# Design review: a nanobody against a helical site on a DUF86 protein

The site on this DUF86 domain-containing protein from Planctomycetota posed a mixed chemical problem. Its largely helical surface set small and aliphatic side chains beside acidic and basic ones, so a binder had to cover nonpolar surface while leaving the nearby charges either paired or in water.

Target sequence: MPRSEAQRLQDMRDACERIAGFLAGMDVDAFRADQRTIRAVLYDLVVLGEAAKGISPETRARFPHVPWKAVAGMKDVATHQYHGIMLELVWETVTVRVPELLRALT

Starting nanobody (VHH): QVQLQESGGGLVQAGGSLRLSCAASGSISSIEIMGWYRQAPGKEREFVAGISRGGRTYYADSVKGRFTISRDNDTVYLQMNSLKPEDTAVYYCAASDNFYALFYGLDAYWGQGTQVTVSS

Predicted complex (target, then binder):
Amino acid sequence: MPRSEAQRLQDMRDACERIAGFLAGMDVDAFRADQRTIRAVLYDLVVLGEAAKGISPETRARFPHVPWKAVAGMKDVATHQYHGIMLELVWETVTVRVPELLRALT
Amino acid sequence: QVQLQESGGGLVQAGGSLRLSCAASGSISSIEIMGWYRQAPGKEREFVAGISRGGRTYYADSVKGRFTISRDNDTVYLQMNSLKPEDTAVYYCAASDNFYALFYGLDAYWGQGTQVTVSS
Repeated sequence: MPRSEAQRLQDMRDACERIAGFLAGMDVDAFRADQRTIRAVLYDLVVLGEAAKGISPETRARFPHVPWKAVAGMKDVATHQYHGIMLELVWETVTVRVPELLRALT
Repeated sequence: QVQLQESGGGLVQAGGSLRLSCAASGSISSIEIMGWYRQAPGKEREFVAGISRGGRTYYADSVKGRFTISRDNDTVYLQMNSLKPEDTAVYYCAASDNFYALFYGLDAYWGQGTQVTVSS
């Protein structure tokens, strides 16, 4: 049975909450030095992106403050070779954009 | 369909400045981010700077403090100060309706490029 949209929305909320838990008490310098945490948040960015890609336009319209295209693209942060700004972008995503996403999904 | 047209390239001595422009036209209402890439001979295209629909700016480490990206309506500018010979490249304007894809050159519309040459 395919996952329902309600289940995909819950997967997104759960991933946002896990990311927040991974980052608790951490600043950017601690994050840069913590390869385990970096990999954990990158995996949940994939979860977010894949779940968002499965959400229909009709359901997306119910959450107008969610930037659906950008959320669906979060997986690219985790799955492509990174140069230059990669960790800075990841840090902004997980500390600013992911909490905003969780609020928009609740 | 989006069309991007760059201008402002040229030859400049090291320490000089140039200002690049990129005018966007076509189906631009969905564009979430615009920016600049560059490609030096024999190298891969690399991200230089980006500006989101909301006005946030992003820079590669190699250009921070020297380059400034800005937007006025459908035109994006790259002010390049303190230019070095290493900045010599073809500069490409890029745009995407996918915010993250632009940083990795995915799902982007591209301009034809404008040459920037910095002599020592």

Structures and binding changes alike were predicted by computer, not measured at the bench. Numbering runs sequentially along each chain and follows no antibody scheme.

In the starting model, the binder's CDR3 laid F99, Y100, F103 and Y104 against the target. Binder residues R56, K64 and D97 formed salt bridges with target E92, E88 and K69, respectively. Each mutant was made from the current lead, the best design up to that point, and its changes were carried forward only if it became the new lead.

## The CDR3 flanks and the CDR2 salt bridge

N98E+Y104I altered two CDR3 residues: N98 had touched target K69, and Y104 had rested against target V77 and H80. Our model suggested that the pair enhanced recognition of the target, and this mutant became the current lead. E98 made no stable contact, while I104 lay against target H80 and M86. A compact aliphatic side chain may have suited that spot, although neither change was tested alone.

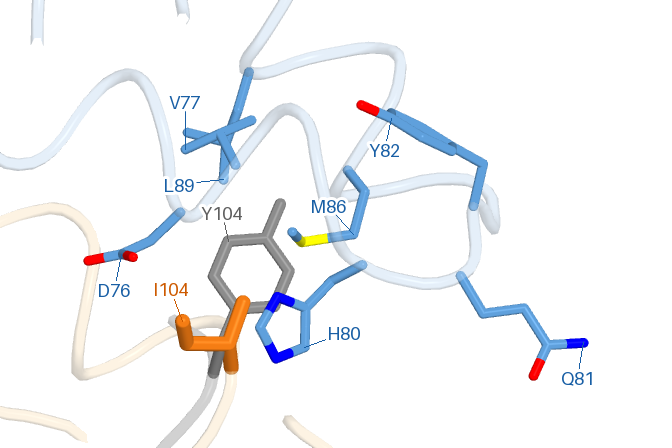
Y104I near target V77, H80 and M86, with the old side chain in gray, the new one in orange and target residues in blue. Only one of the repeated predictions is pictured each time, with dashes for its possible hydrogen bonds; a bond that most other predictions lack is treated as absent in the text.

R56V replaced the CDR2 arginine that had leaned on target E92 and formed a salt bridge with it. Relative to the current lead, predicted affinity was lowered. Valine only grazed E92, the binder shifted, and binder Y58 lost its own hydrogen bond to that glutamate. A short nonpolar side chain offers a carboxylate no partner, which probably explained the loss.

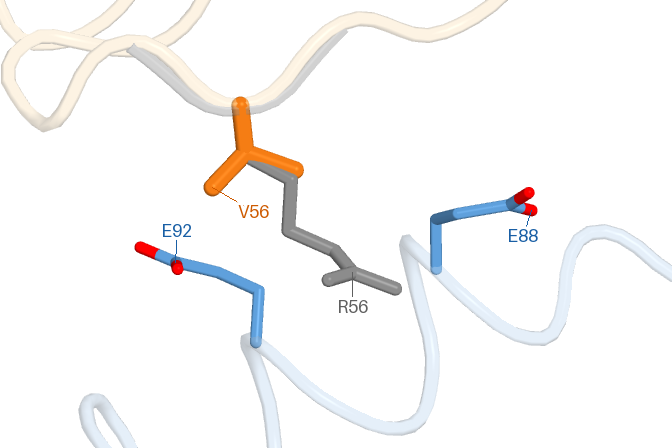
R56V near target E88 and E92, with the old binder laid onto the new pose.

L106R put a positive charge at a CDR3 position where leucine had made no lasting target contact. The computed outcome was positive for binding, and the change joined the lead. Arginine made no lasting contact in this model either, so the contacts did not explain the gain.

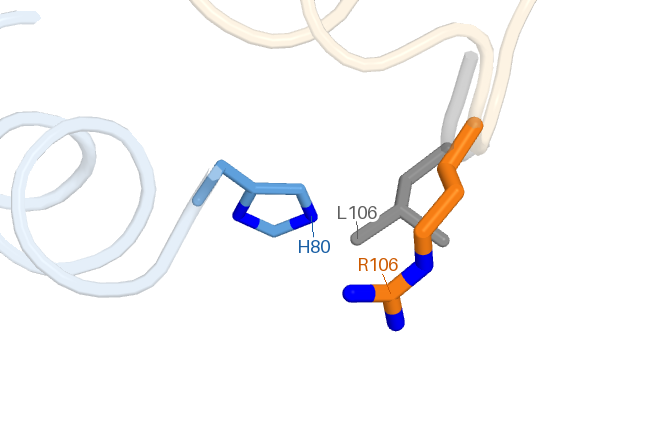
L106R, shown with target H80.

## The CDR3 aromatics around target L89

F99A removed the ring that had sat against target L89 and R97. Judged against the current lead, it conferred greatly diminished binding in the prediction. The binder could no longer be placed with confidence. Alanine was presumably too small to cover the leucine and the aliphatic stem of the arginine.

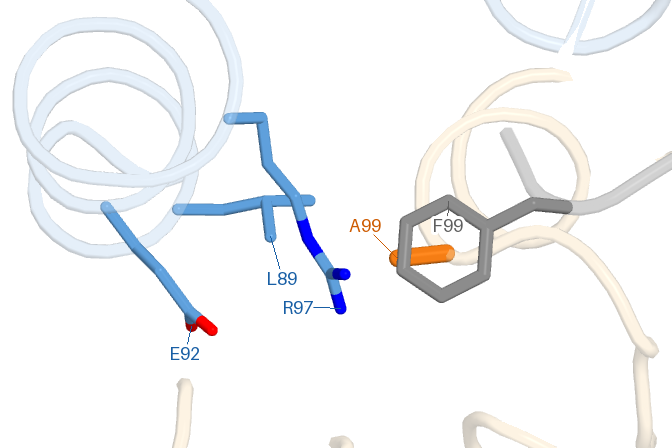
F99A beside target L89, E92 and R97.

F103P exchanged the ring that had covered target I85 and L89 for proline. With this change, binding was expected to be far poorer. No reliable arrangement of the complex emerged. Lost hydrophobic contact could have been responsible, as could proline's restriction of the CDR3 backbone.

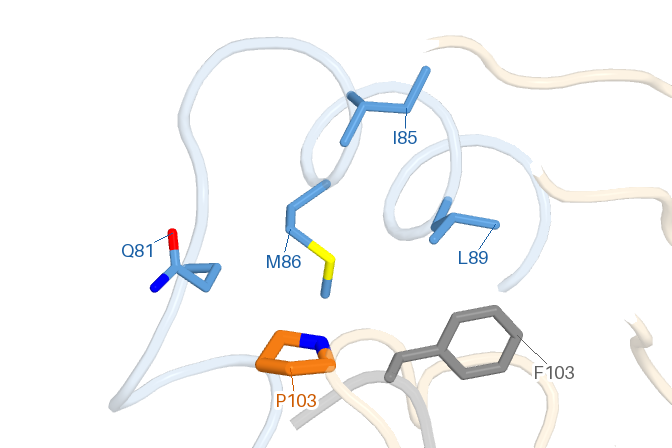
F103P beside target I85, M86 and L89.

F99D+Y100I changed neighboring aromatics. F99 had touched target L89 and R97, while Y100 had nestled among target A70, G73, M74 and V77 and hydrogen-bonded to T93. Our model suggested that the pair severely hindered recognition, and it found no dependable binding geometry. A charge beside leucine and the loss of tyrosine's ring and hydroxyl were both plausible causes.

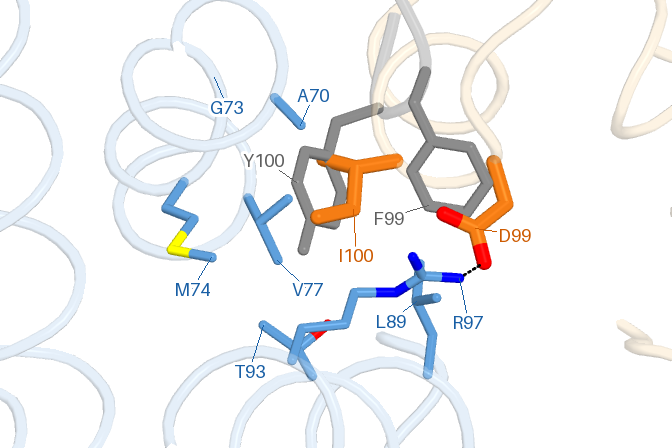
F99D+Y100I among target A70, G73, M74, V77, L89, T93 and R97.

## The polar edges at target H80 and E92

I104Y+A108P restored the original tyrosine and added a proline to CDR3. In the current lead, I104 touched target D76 and H80, and A108 had no consistent target partner. Modelled affinity fell relative to that lead. Y104 reached target D76, V77 and H80, while P108 stayed out of contact. The result agreed with a preference for isoleucine at 104, but proline could also have disturbed the loop.

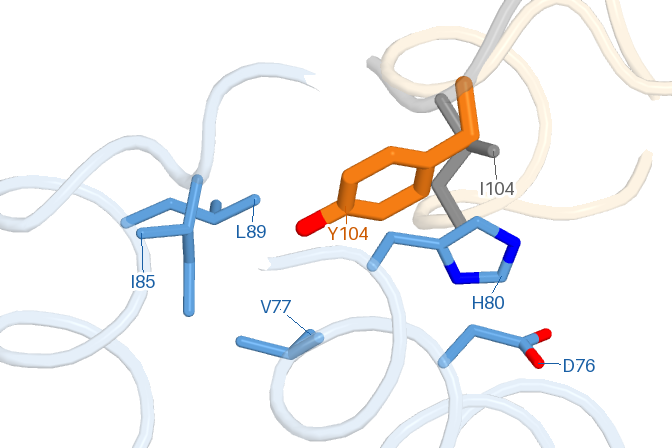
I104Y near target D76, V77 and H80.

R56N put a neutral amide in place of the arginine paired with target E92. The computed effect on binding was negative. Asparagine hydrogen-bonded to E92. Elsewhere, binder E98 met target K69 and A70, and binder I104 traded target H80 for Y82. Taken with the valine result, this suggested that arginine's charge or reach mattered, and that a hydrogen bond was an incomplete substitute.

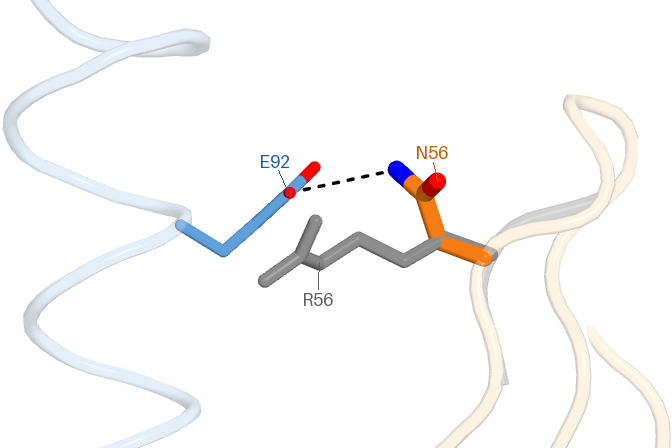
R56N beside target E92, with the old binder superimposed on the new pose.

I104G removed the side chain that had lain against target D76 and H80. Judged against the current lead, it conferred diminished predicted binding. Glycine scarcely reached H80, although binder E98 picked up target K69. Lost packing and a more flexible loop were likely costs.

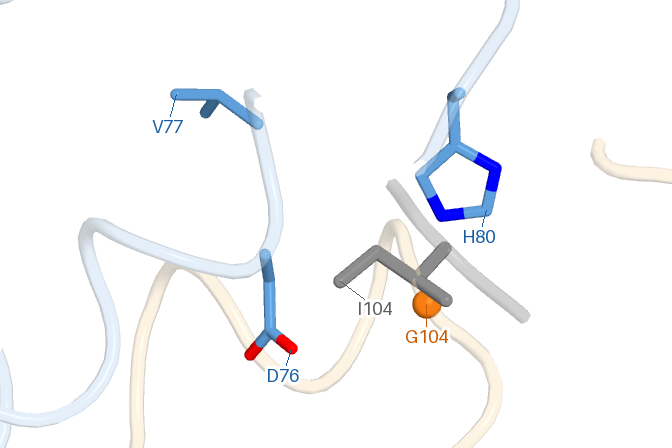
I104G near target D76, V77 and H80.

I104D replaced the same isoleucine, next to target D76 and H80, with an acid. Binding was predicted to be much poorer. Aspartate only brushed target H80 and Y82. Binder E98 again touched target K69, and binder D61 no longer sat close to the like charge of target E88. Repulsion from target D76 may have been why aspartate fared worse than having no side chain.

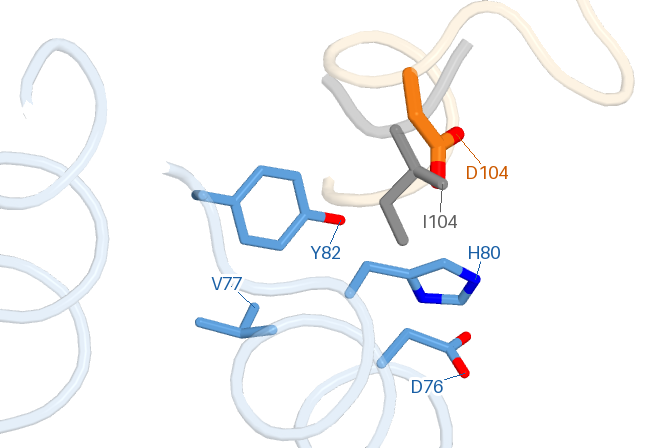
I104D near target D76, H80 and Y82.

## The helical face under CDR3 and CDR2

Y100W enlarged the ring that had fitted against target A70, G73, M74 and V77 and hydrogen-bonded to T93. Our model suggested that this strongly hindered recognition. Tryptophan kept most of those contacts, including the hydrogen bond, but exchanged target G73 for L89. Binder D107 replaced D97 in the salt bridge to target K69, and binder F99 took over from R56 in packing against target E92. The larger ring seemed to fit only by rearranging its surroundings.

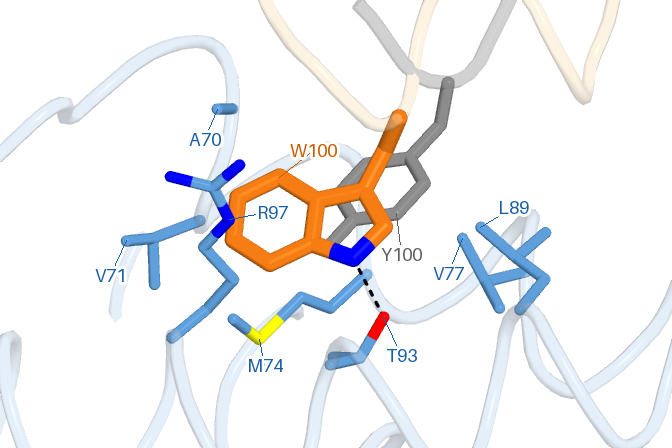
Y100W among target A70, M74, V77, L89 and T93.

F103V+I104L shrank the residue covering target I85 and L89 and reshaped the one against target D76 and H80. Relative to the current lead, predicted affinity was sharply lowered. V103 retained both partners, L104 kept only H80, and binder Y100 lost target G73. New contacts from binder Y58 to target I85 and binder F99 to target E92 did not compensate. Valine probably buried less surface than the ring, though either change could have contributed.

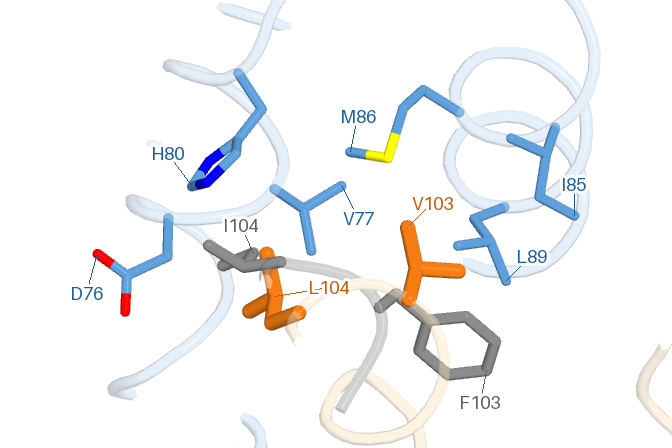
F103V+I104L beside target D76, H80, I85 and L89.

Y58K+F99Y altered two residues with shared partners. Y58 in CDR2 had touched target L89 and E92 and hydrogen-bonded to E92 and R97, while F99 had rested on L89 and R97. The computed outcome was negative for binding. K58 formed a salt bridge with target E92 and touched I85 and L89, while Y99 hydrogen-bonded to E92 and kept R97 but left L89. Binder F103 lost target I85, and binder R56 came near the like-charged target R97. The new polar pairings apparently did not repay these disturbances.

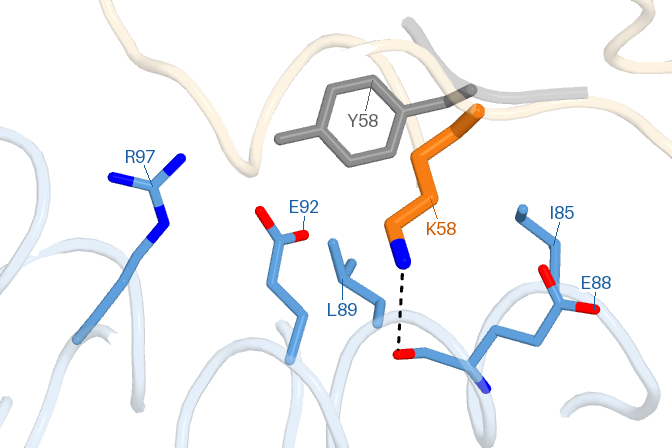
Y58K near target I85, L89, E92 and R97.

Y100M+F103W replaced the tyrosine set between target A70, G73, M74, V77 and T93, and enlarged the ring over target I85 and L89. Against the current lead, the pair conferred much weaker predicted binding. The model could not settle on a placement. Methionine lacked the ring and hydroxyl, and tryptophan may have been too bulky, but their effects could not be separated.

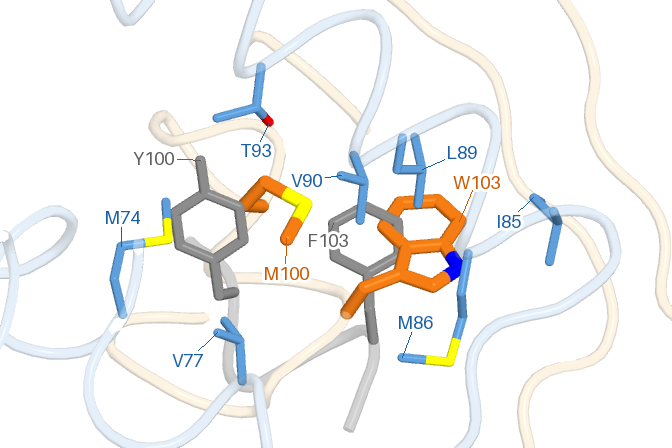
Y100M+F103W among target M74, V77, I85, L89 and T93.

Y58E+I104F changed the tyrosine that had engaged target L89, E92 and R97, along with the isoleucine at target D76 and H80. With both changes made, binding was expected to be far poorer. The modelled complex was too uncertain to yield contacts. A glutamate facing target E92 was a plausible source of repulsion, and the larger residue at 104 may have added strain.

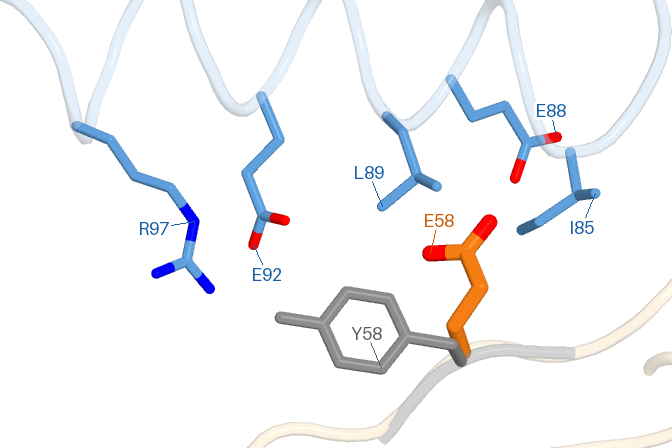
Y58E near target E88, L89, E92 and R97, with the mutant laid onto the earlier design's pose.

F99Q substituted a polar amide for the ring against target L89 and R97. Our model suggested that this greatly hindered recognition, and it gave no trustworthy pose. Glutamine offered more length than alanine yet also failed, pointing to a need for a broad nonpolar surface.

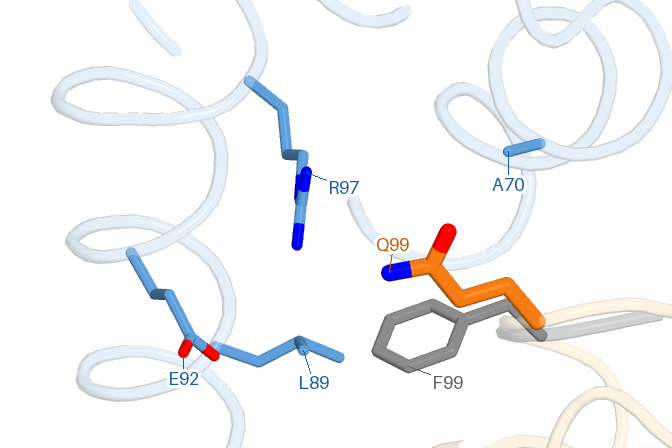
F99Q beside target L89, E92 and R97.

## CDR1, CDR2 and the middle of CDR3

I33V+R53S shortened one residue in CDR1 and one in CDR2, neither in regular contact with the target. Predicted affinity was neither appreciably raised nor lowered, and the current lead was kept. The new side chains also stayed clear of the target, which probably accounted for the tolerance.

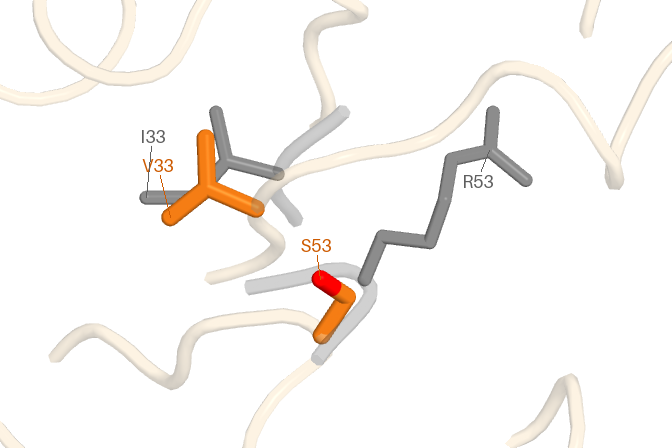
I33V+R53S, with no target residue close enough to be drawn.

Y100D placed a short acid where tyrosine had contacted target A70, G73, M74, V77 and T93. The computed outcome was strongly negative for binding, and the binder's position became uncertain. Aspartate would likely have left this largely nonpolar hollow underfilled while bringing a charge into it.

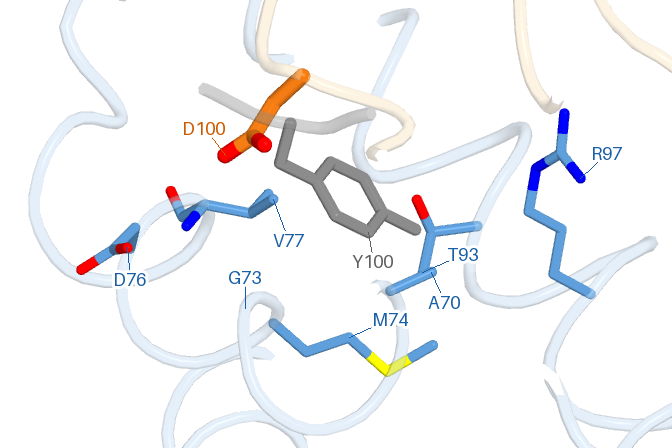
Y100D among target A70, G73, M74, V77 and T93.

L102F introduced a ring at a CDR3 position where leucine had no persistent target contact. Judged against the current lead, it conferred improved binding in the prediction and was carried forward. F102 had no persistent contact either, although binder E98 now touched target K69. The ring may have influenced the loop's shape, but its contacts offered no direct explanation.

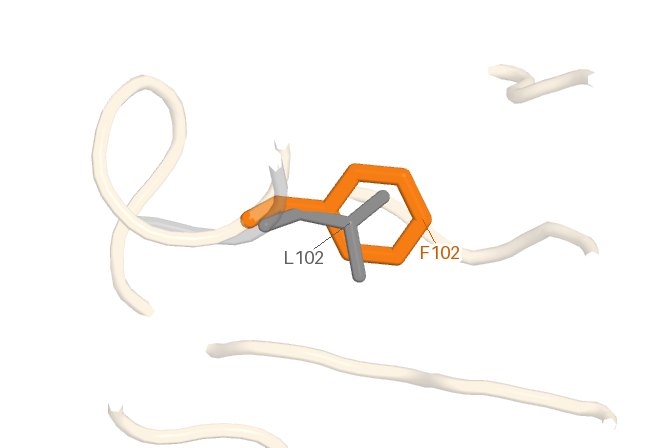
L102F, with no target residue near enough to be shown.

## The interface as a whole

The best design carried N98E+L102F+Y104I+L106R. Its predicted binding was far better than that of the starting nanobody, although confidence in the modelled interface was only moderate.

Final sequence: QVQLQESGGGLVQAGGSLRLSCAASGSISSIEIMGWYRQAPGKEREFVAGISRGGRTYYADSVKGRFTISRDNDTVYLQMNSLKPEDTAVYYCAASDEFYAFFIGRDAYWGQGTQVTVSS

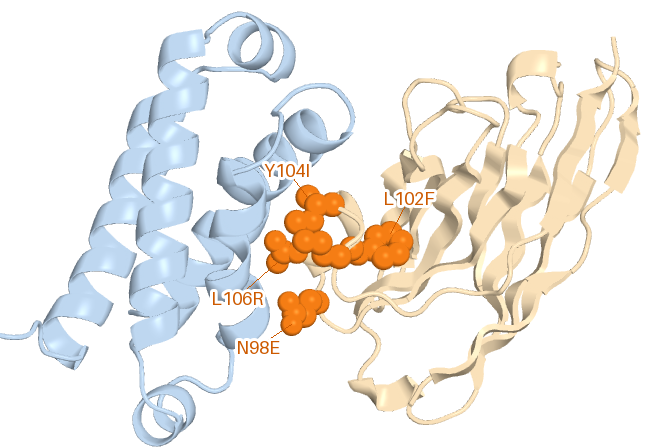
The whole final complex, with the target in pale blue, the binder in pale orange and side chains that differ from the start as orange spheres.

The predictions favored an aromatic core in the binder's CDR3: F99 against target L89 and R97, Y100 in the hollow around target G73 with a hydrogen bond to T93, and F103 over target I85 and L89. Size appeared to matter as well as aromatic character, since even tryptophan was a poor replacement at 100.

Around that core, they favored binder R56 paired with target E92, and Y58 hydrogen-bonded to target E92 and R97, though Y58 was never changed alone. Isoleucine served best at binder position 104, beside target D76, H80 and M86. Binder F102 and R106 each helped without direct contact when introduced, and R106 formed a salt bridge with target D76 in the final model. The bridges from binder K64 and D97 to target E88 and K69 were also present there but went untested.

The predictions argued against small or polar aliphatic residues at binder position 99, proline at 103, glycine at 104 and short neutral residues at 56. Every mutant with an acid at 58, 99, 100 or 104 fared far worse, although only those at 100 and 104 were tested singly. Overall, they favored closely fitting rings on the target's nonpolar center and positive partners for its acidic rim.